Varying a nanobody against the type III secretion chaperone SycN

The surface of SycN that this nanobody covers takes in the end of a helix, the loop that follows it and a neighbouring β-strand. It mixes hydrophobic side chains, charged residues and exposed backbone. All structures and binding effects described here are computed predictions, and experiments might show something different.

The target sequence is: MDWRNNVITELGEGMGIRGLDFGDTGVVCFQIEGAGSLYMEQKEDGILMYLVREMDSFNSLPILERALAECHYKKSFPYPLQVGVQENQLFICLFIHDVDFNRPSVESAMQFLMNKVDELKL

The starting nanobody sequence is: EVQLVESGGGLVQAGGSLRLSCAASGFTVSTRAMDWYRQAPGKQRVVVASITKLGIIYYSNSVKGRFTISRDNAKNTVYLQMNSLKPEDTAVYYCAALDLTDGGYTDGRYWGQGTQVTVSS

Predicted starting complex, target first:
Amino acid sequence: MDWRNNVITELGEGMGIRGLDFGDTGVVCFQIEGAGSLYMEQKEDGILMYLVREMDSFNSLPILERALAECHYKKSFPYPLQVGVQENQLFICLFIHDVDFNRPSVESAMQFLMNKVDELKL
Amino acid sequence: EVQLVESGGGLVQAGGSLRLSCAASGFTVSTRAMDWYRQAPGKQRVVVASITKLGIIYYSNSVKGRFTISRDNAKNTVYLQMNSLKPEDTAVYYCAALDLTDGGYTDGRYWGQGTQVTVSS
């Protein structure tokens, strides 16, 4: 368990953020300027990473259709994606197994997720 | 020479708001991580908010949802908007900038002088 905090602390230090860890909640949250909120949540055998972004309430269905297209296995490899909408917020999720939980892989996953949100032009 | 000057502190009733400013000179605030720390009497200085050069923002759990860090690159200034203030938020607040003298190896900080925030019941 402390090894996951070591990874997240190392990730934070690489970005210039001191004292980053999962804490008592088991969740790390970032706000991304212009993009939304990015979460990393501890699970039994890995880390759930998801980005939450506000959507235009009048265009939620077309946006969801585009998001589902990005979840196609040929577009979402190597990270299978799950998407959802709740209260005009788009959720895009991926999972990082413990065997892949290291600083370079987490940085890649974060960038992948942010790029997917940018491609949806929300 | 790197300098950070905080302003905007003061006395406020619980539930109130304050906006702290950190005017930077000697570097551009967008080129490195910028932080707000606070230090309550007899306690260690702890981070409350950070913004990286890439715009990734982190808040401690104690202030998340109530405090907002932002920057104005044209004014070379970092802000901390503090809403729904509680007596537990009483502290000296410090602006900090990541020290890049050795490429960030030491994870050191340049510090401002601090500004006192006092939240009364």

Residues are numbered sequentially along each chain, without an antibody numbering scheme. At the outset, the nanobody's CDR2 loop lies along target residues Phe30 to Glu33 and reaches Met15, Ile17 and Leu20, while CDR3 approaches target Glu13, Gly16 and Arg18. Each candidate carries one mutation and is compared with the current lead, the best design so far.

With Asp99→Ser in CDR3, the nanobody is predicted to bind better than the starting design. Neither residue makes a steady contact with SycN, and elsewhere binder Tyr59 loses its packing against target Gln31 and binder Asp107 its salt bridge to target Arg18. The contacts therefore do not explain the gain. This candidate becomes the current lead.

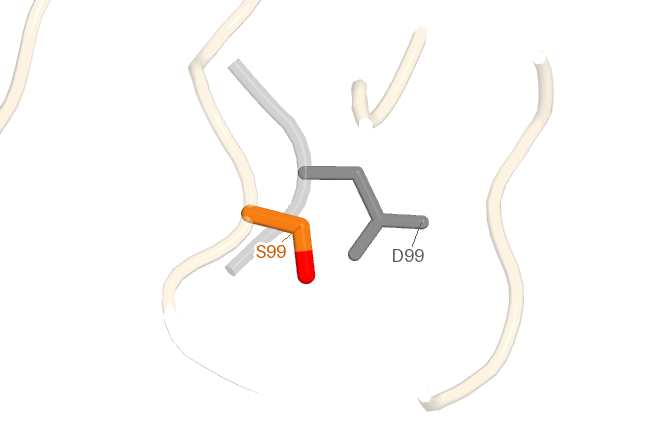
Asp99→Ser, with no target residue near enough to draw; in close-ups the old side chain is gray, the new one orange and target residues blue. Only one of the repeated predictions is pictured each time, with dashes for its possible hydrogen bonds; the text follows the consensus of the predictions, so the two can differ.

Asp35→Tyr in CDR1 makes the modelled interaction much weaker. The aspartate only grazes target Gly16, and the tyrosine variant cannot be placed on SycN with confidence. There may be too little room for an aromatic ring beside the target loop. Asp35 stays.

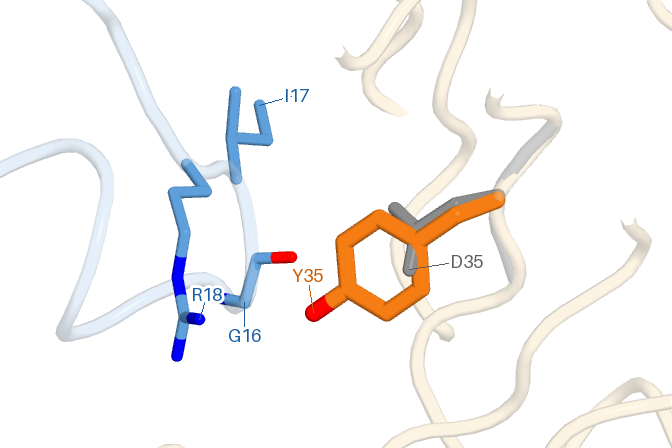
Asp35→Tyr laid onto the lead's pose, with target Gly16, Ile17 and Arg18.

The candidate carrying Tyr58→Phe in CDR2 is predicted to bind far worse. Tyr58 rests against target Ile17, Leu20 and Phe30, whereas phenylalanine yields no reliable binding position. Only the hydroxyl is removed, which suggests that it matters, although these hydrophobic contacts do not reveal why. The lead keeps its tyrosine.

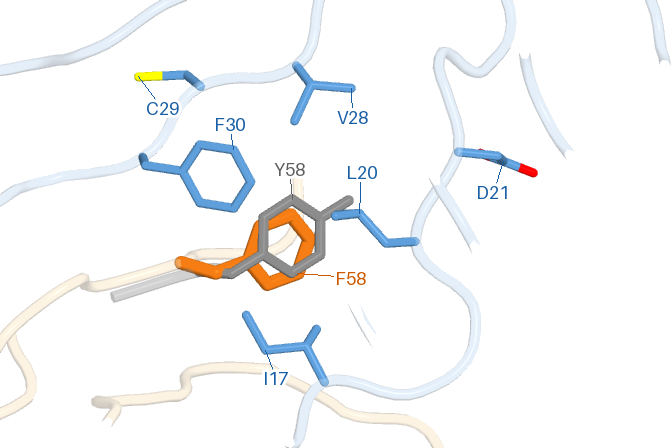
Tyr58→Phe among target residues including Ile17, Leu20, Asp21 and Phe30.

Gly104→Tyr in CDR3 gives a weaker modelled interaction and is set aside. Neither residue engages the target consistently, and the only contact gained is between binder Ile56 and target Met15. That does not account for the decline, but the loop may need a backbone shape that glycine adopts more easily.

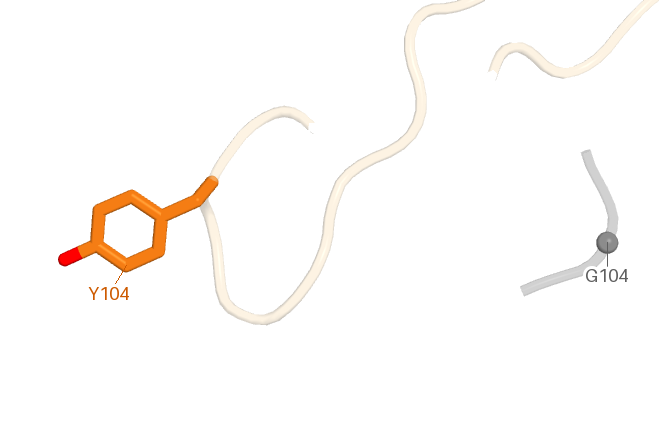
Gly104→Tyr, with the earlier binder laid onto the new pose and no target residue near enough to draw.

After Ser50→Arg in CDR2, predicted binding is much worse. The small serine sits against target Ile17, and the arginine variant has no dependable pose. A long, charged side chain probably fits poorly against this hydrophobic residue, and serine is retained.

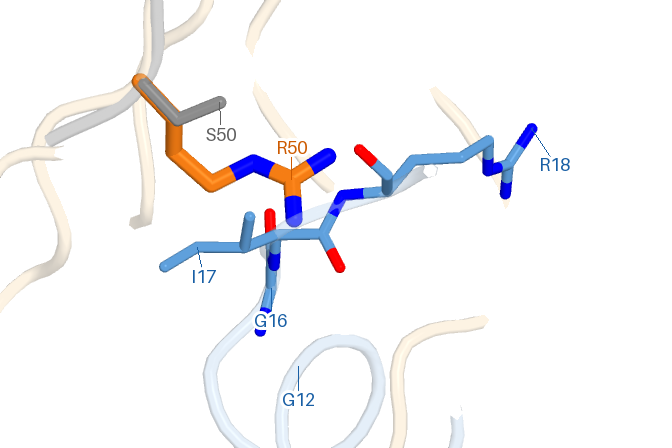
Ser50→Arg laid onto the lead's pose, with target Gly12, Gly16, Ile17 and Arg18.

Arg109→Tyr in CDR3 greatly weakens the modelled interaction. Arg109 donates a hydrogen bond to the backbone of target Gly16, but also places its positive charge near target Arg18. With tyrosine, the arrangement of the complex becomes uncertain. Losing the arginine's hydrogen bond may cost more than is gained by relieving the repulsion. The lead is unchanged.

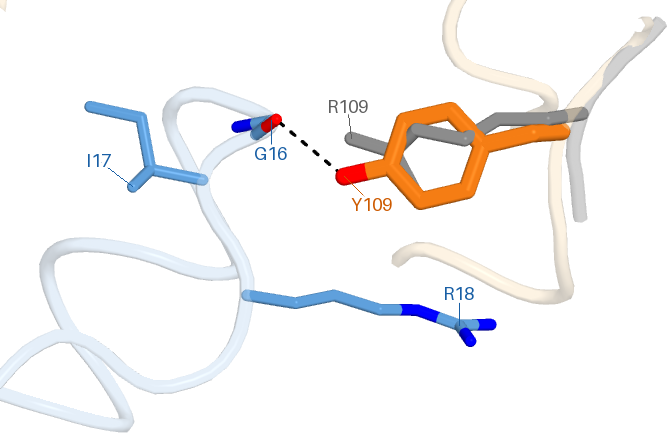
Arg109→Tyr beside target Gly16, Ile17 and Arg18.

With Ile51→Lys in CDR2, the nanobody is predicted to bind far worse. Ile51 makes only glancing contact with target Glu33, yet the lysine variant finds no convincing position. This isoleucine usually points into a nanobody's own core, so a charge here may disturb the support for CDR2. The mutation is dropped.

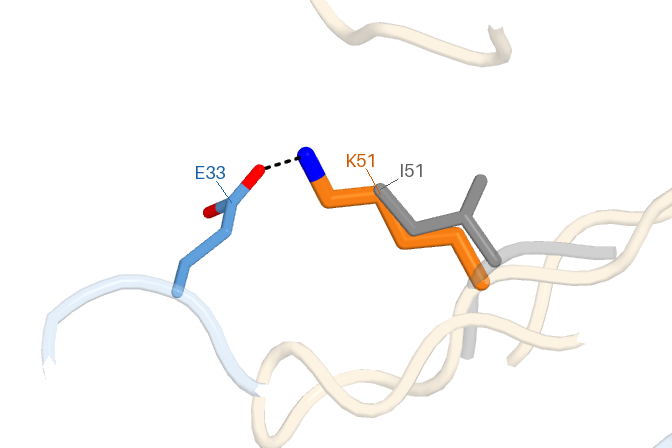
Ile51→Lys near target Glu33.

Ile57→Val in CDR2 leaves the modelled interaction much weaker. Ile57 forms a backbone-to-backbone hydrogen bond with target Gln31 and also packs against it. Valine is just one carbon smaller, but its complex cannot be modelled confidently. The lost bulk may help hold the two backbones together, and the lead keeps isoleucine.

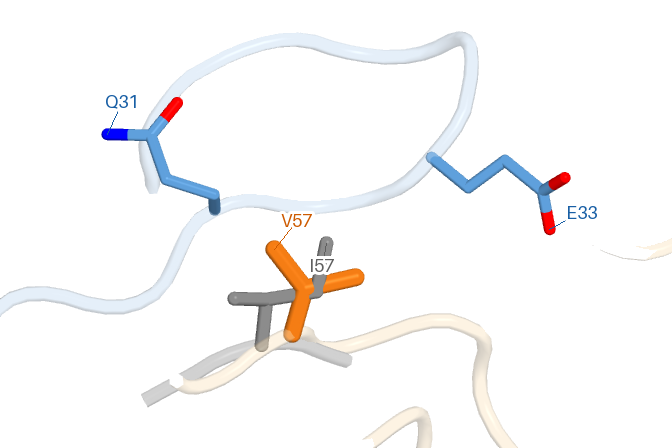
Ile57→Val alongside target Gln31 and Glu33.

The Arg109→Ser candidate is predicted to bind far worse and is discarded. Serine removes the like charge near target Arg18, but is probably too short to replace the hydrogen bond to target Gly16, and no trustworthy pose emerges. A small neutral residue thus fares as poorly as the large one, which argues against size alone as the cause.

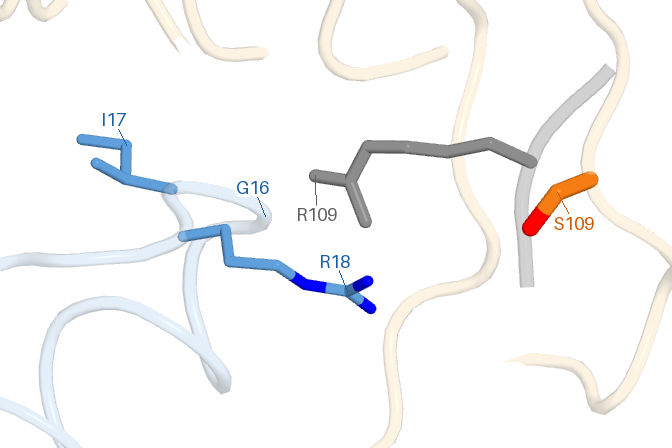
Arg109→Ser laid onto the lead's pose, with target Gly16, Ile17 and Arg18.

Ile56→Asn in CDR2 sharply weakens the modelled interaction. In the current lead, Ile56 nestles against target Phe30 and Ile32, while the asparagine variant has no well-defined placement. A polar amide would give up contact with water for little return on this oily patch, which is the likely penalty. Ile56 remains.

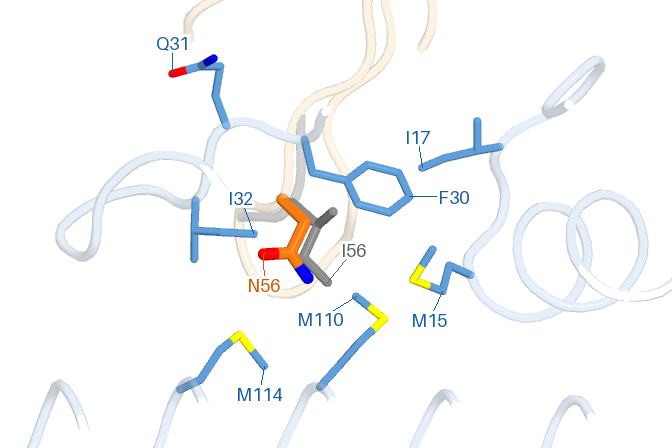
Ile56→Asn laid onto the lead's pose, with target residues including Met15, Ile17, Phe30 and Ile32.

With Arg109→Asp, the nanobody is predicted to bind far better. The hydrogen bond to target Gly16 goes, but the repulsion from target Arg18 becomes a salt bridge. Neither tyrosine nor serine offers a negative charge, so this attraction is the probable source of the gain.

The interface also shifts. Binder Tyr37 gains a hydrogen bond to the backbone of target Arg18, and binder Val47 and Ile56 meet target Ile17 and Met15, respectively. Binder Thr52 leaves Ile17, and binder Gly55 and Arg71 lose their bonds to target Glu33. This candidate, carrying Ser99 and Asp109, becomes the current lead.

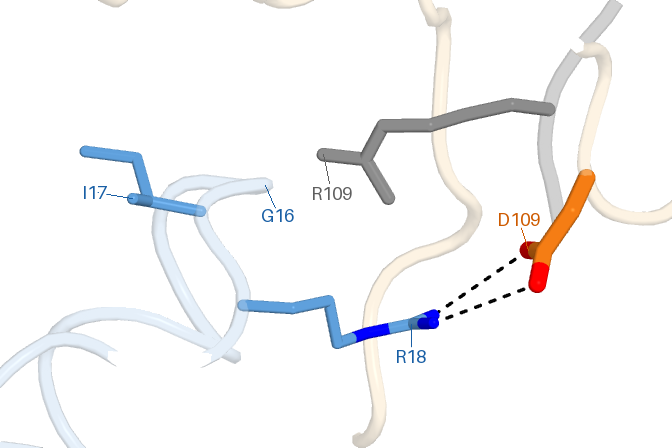
Arg109→Asp beside target Gly16, Ile17 and Arg18.

Leu98→Pro in CDR3 leaves predicted binding about the same. Leucine leans on target Arg18, whereas proline lies against target Gly16. Binder Thr52 and Gly55 recover their contacts, while those just gained by Tyr37, Val47 and Ile56 disappear. The exchanges appear to cancel, and the lead keeps Leu98.

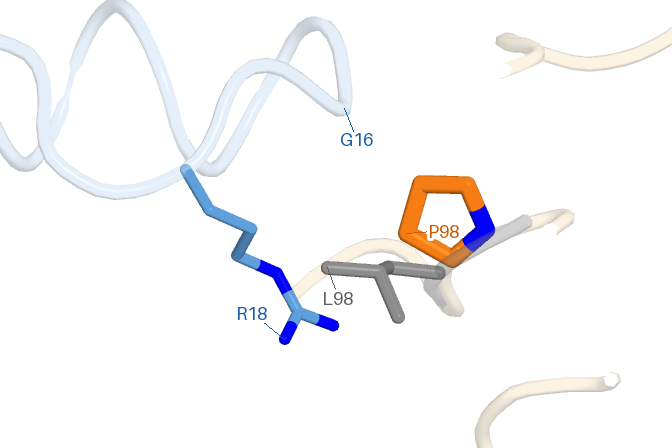
Leu98→Pro with target Gly16 and Arg18.

Thr101→Ser, also in CDR3, makes essentially no difference to the modelled interaction. Both residues touch target Glu13, and serine adds a backbone-to-backbone hydrogen bond with it and a hydrogen bond to target Arg103. Such bonds may do little more than replace bonds to water. Thr101 is retained.

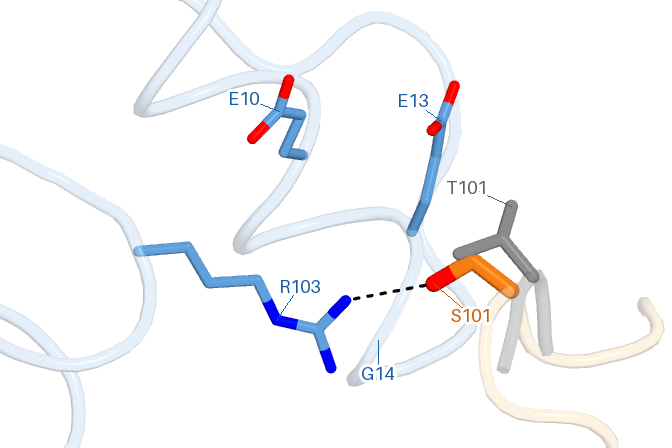
Thr101→Ser with target Glu10, Glu13, Gly14 and Arg103.

Ile57→Phe makes the modelled interaction stronger. In the current lead, Ile57 holds target Gln31 only through their backbone hydrogen bond. Phenylalanine preserves that bond and adds packing against Gln31, while binder Gly55 regains its backbone bond to target Glu33. The broad ring plausibly steadies CDR2 along the target strand, in keeping with the result for the smaller valine. Phe57 joins the lead.

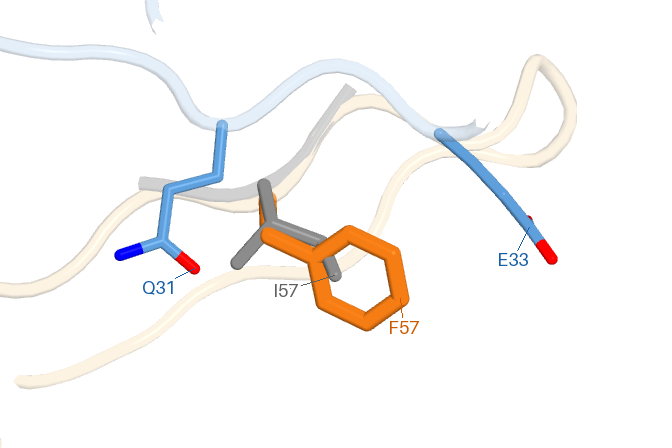
Ile57→Phe alongside target Gln31 and Glu33.

The candidate with Phe57→Ala is predicted to bind much worse. The ring that covered target Gln31 is gone, and the nanobody can no longer be positioned reliably. Alanine has the same backbone groups for hydrogen bonding, so the strand pairing seems to need side-chain support. Phe57 stays.

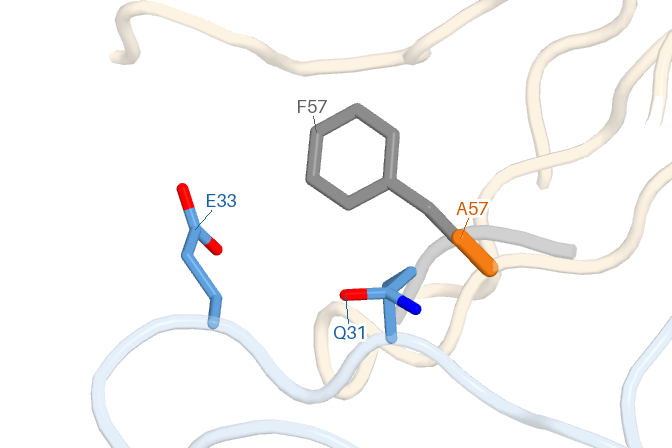
Phe57→Ala alongside target Gln31 and Glu33.

With Leu98→Thr, the modelled interaction gets weaker. Threonine keeps leucine's contact with target Arg18, touches target Gly16 and hydrogen-bonds to its backbone, and binder Thr52 returns to target Ile17. These added contacts do not explain the loss. Since proline is tolerated, the position may prefer a nonpolar side chain. Leu98 is kept.

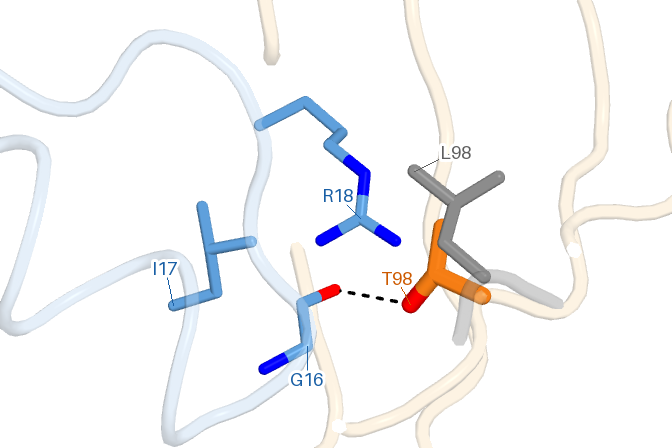
Leu98→Thr with target Gly16, Ile17 and Arg18.

The best design overall combines Ile57→Phe, Asp99→Ser and Arg109→Asp. It is predicted to bind far better than the starting nanobody, and its interface is modelled with confidence.

Its sequence is: EVQLVESGGGLVQAGGSLRLSCAASGFTVSTRAMDWYRQAPGKQRVVVASITKLGIFYYSNSVKGRFTISRDNAKNTVYLQMNSLKPEDTAVYYCAALSLTDGGYTDGDYWGQGTQVTVSS

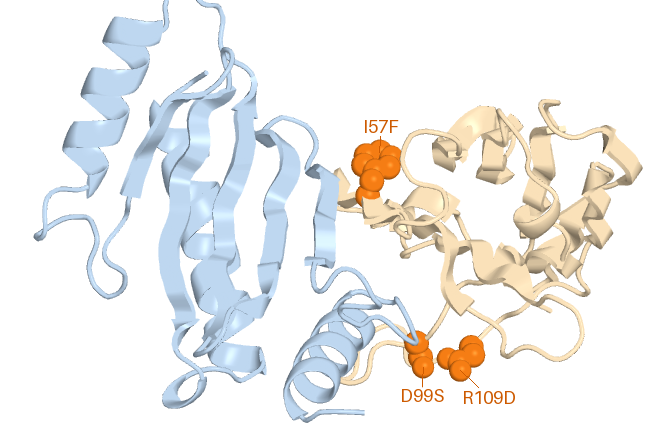
The whole final complex, with SycN pale blue, the nanobody pale orange and the side chains that differ from the start as orange spheres.

Against SycN, the predictions favor a CDR2 that pairs with the target strand and covers the hydrophobic patch beside it. Binder Gly55 and Phe57 bond to the backbone of target Glu33 and Gln31, and position 57 does best with a large aromatic side chain. Hydrophobic Ile56 covers target Met15 and Phe30, Tyr58 covers target Ile17, Leu20 and Phe30, and a small residue at binder position 50 fits against Ile17.

They also favor surrounding target Arg18, above all with a negative charge at binder position 109. In the final model, binder Tyr37 and Ser99 hydrogen-bond to this arginine and nonpolar Leu98 rests against it. Binder Asp102 forms a further salt bridge with target Arg103, though its contribution is untested.

The predictions argue against a positive or neutral residue at binder position 109, small side chains at 57, polar ones at 56 or 98, lysine at 51, bulk at 35, 50 or 104, and removal of the Tyr58 hydroxyl. They reward complementary charge and well-supported packing more consistently than extra hydrogen bonds.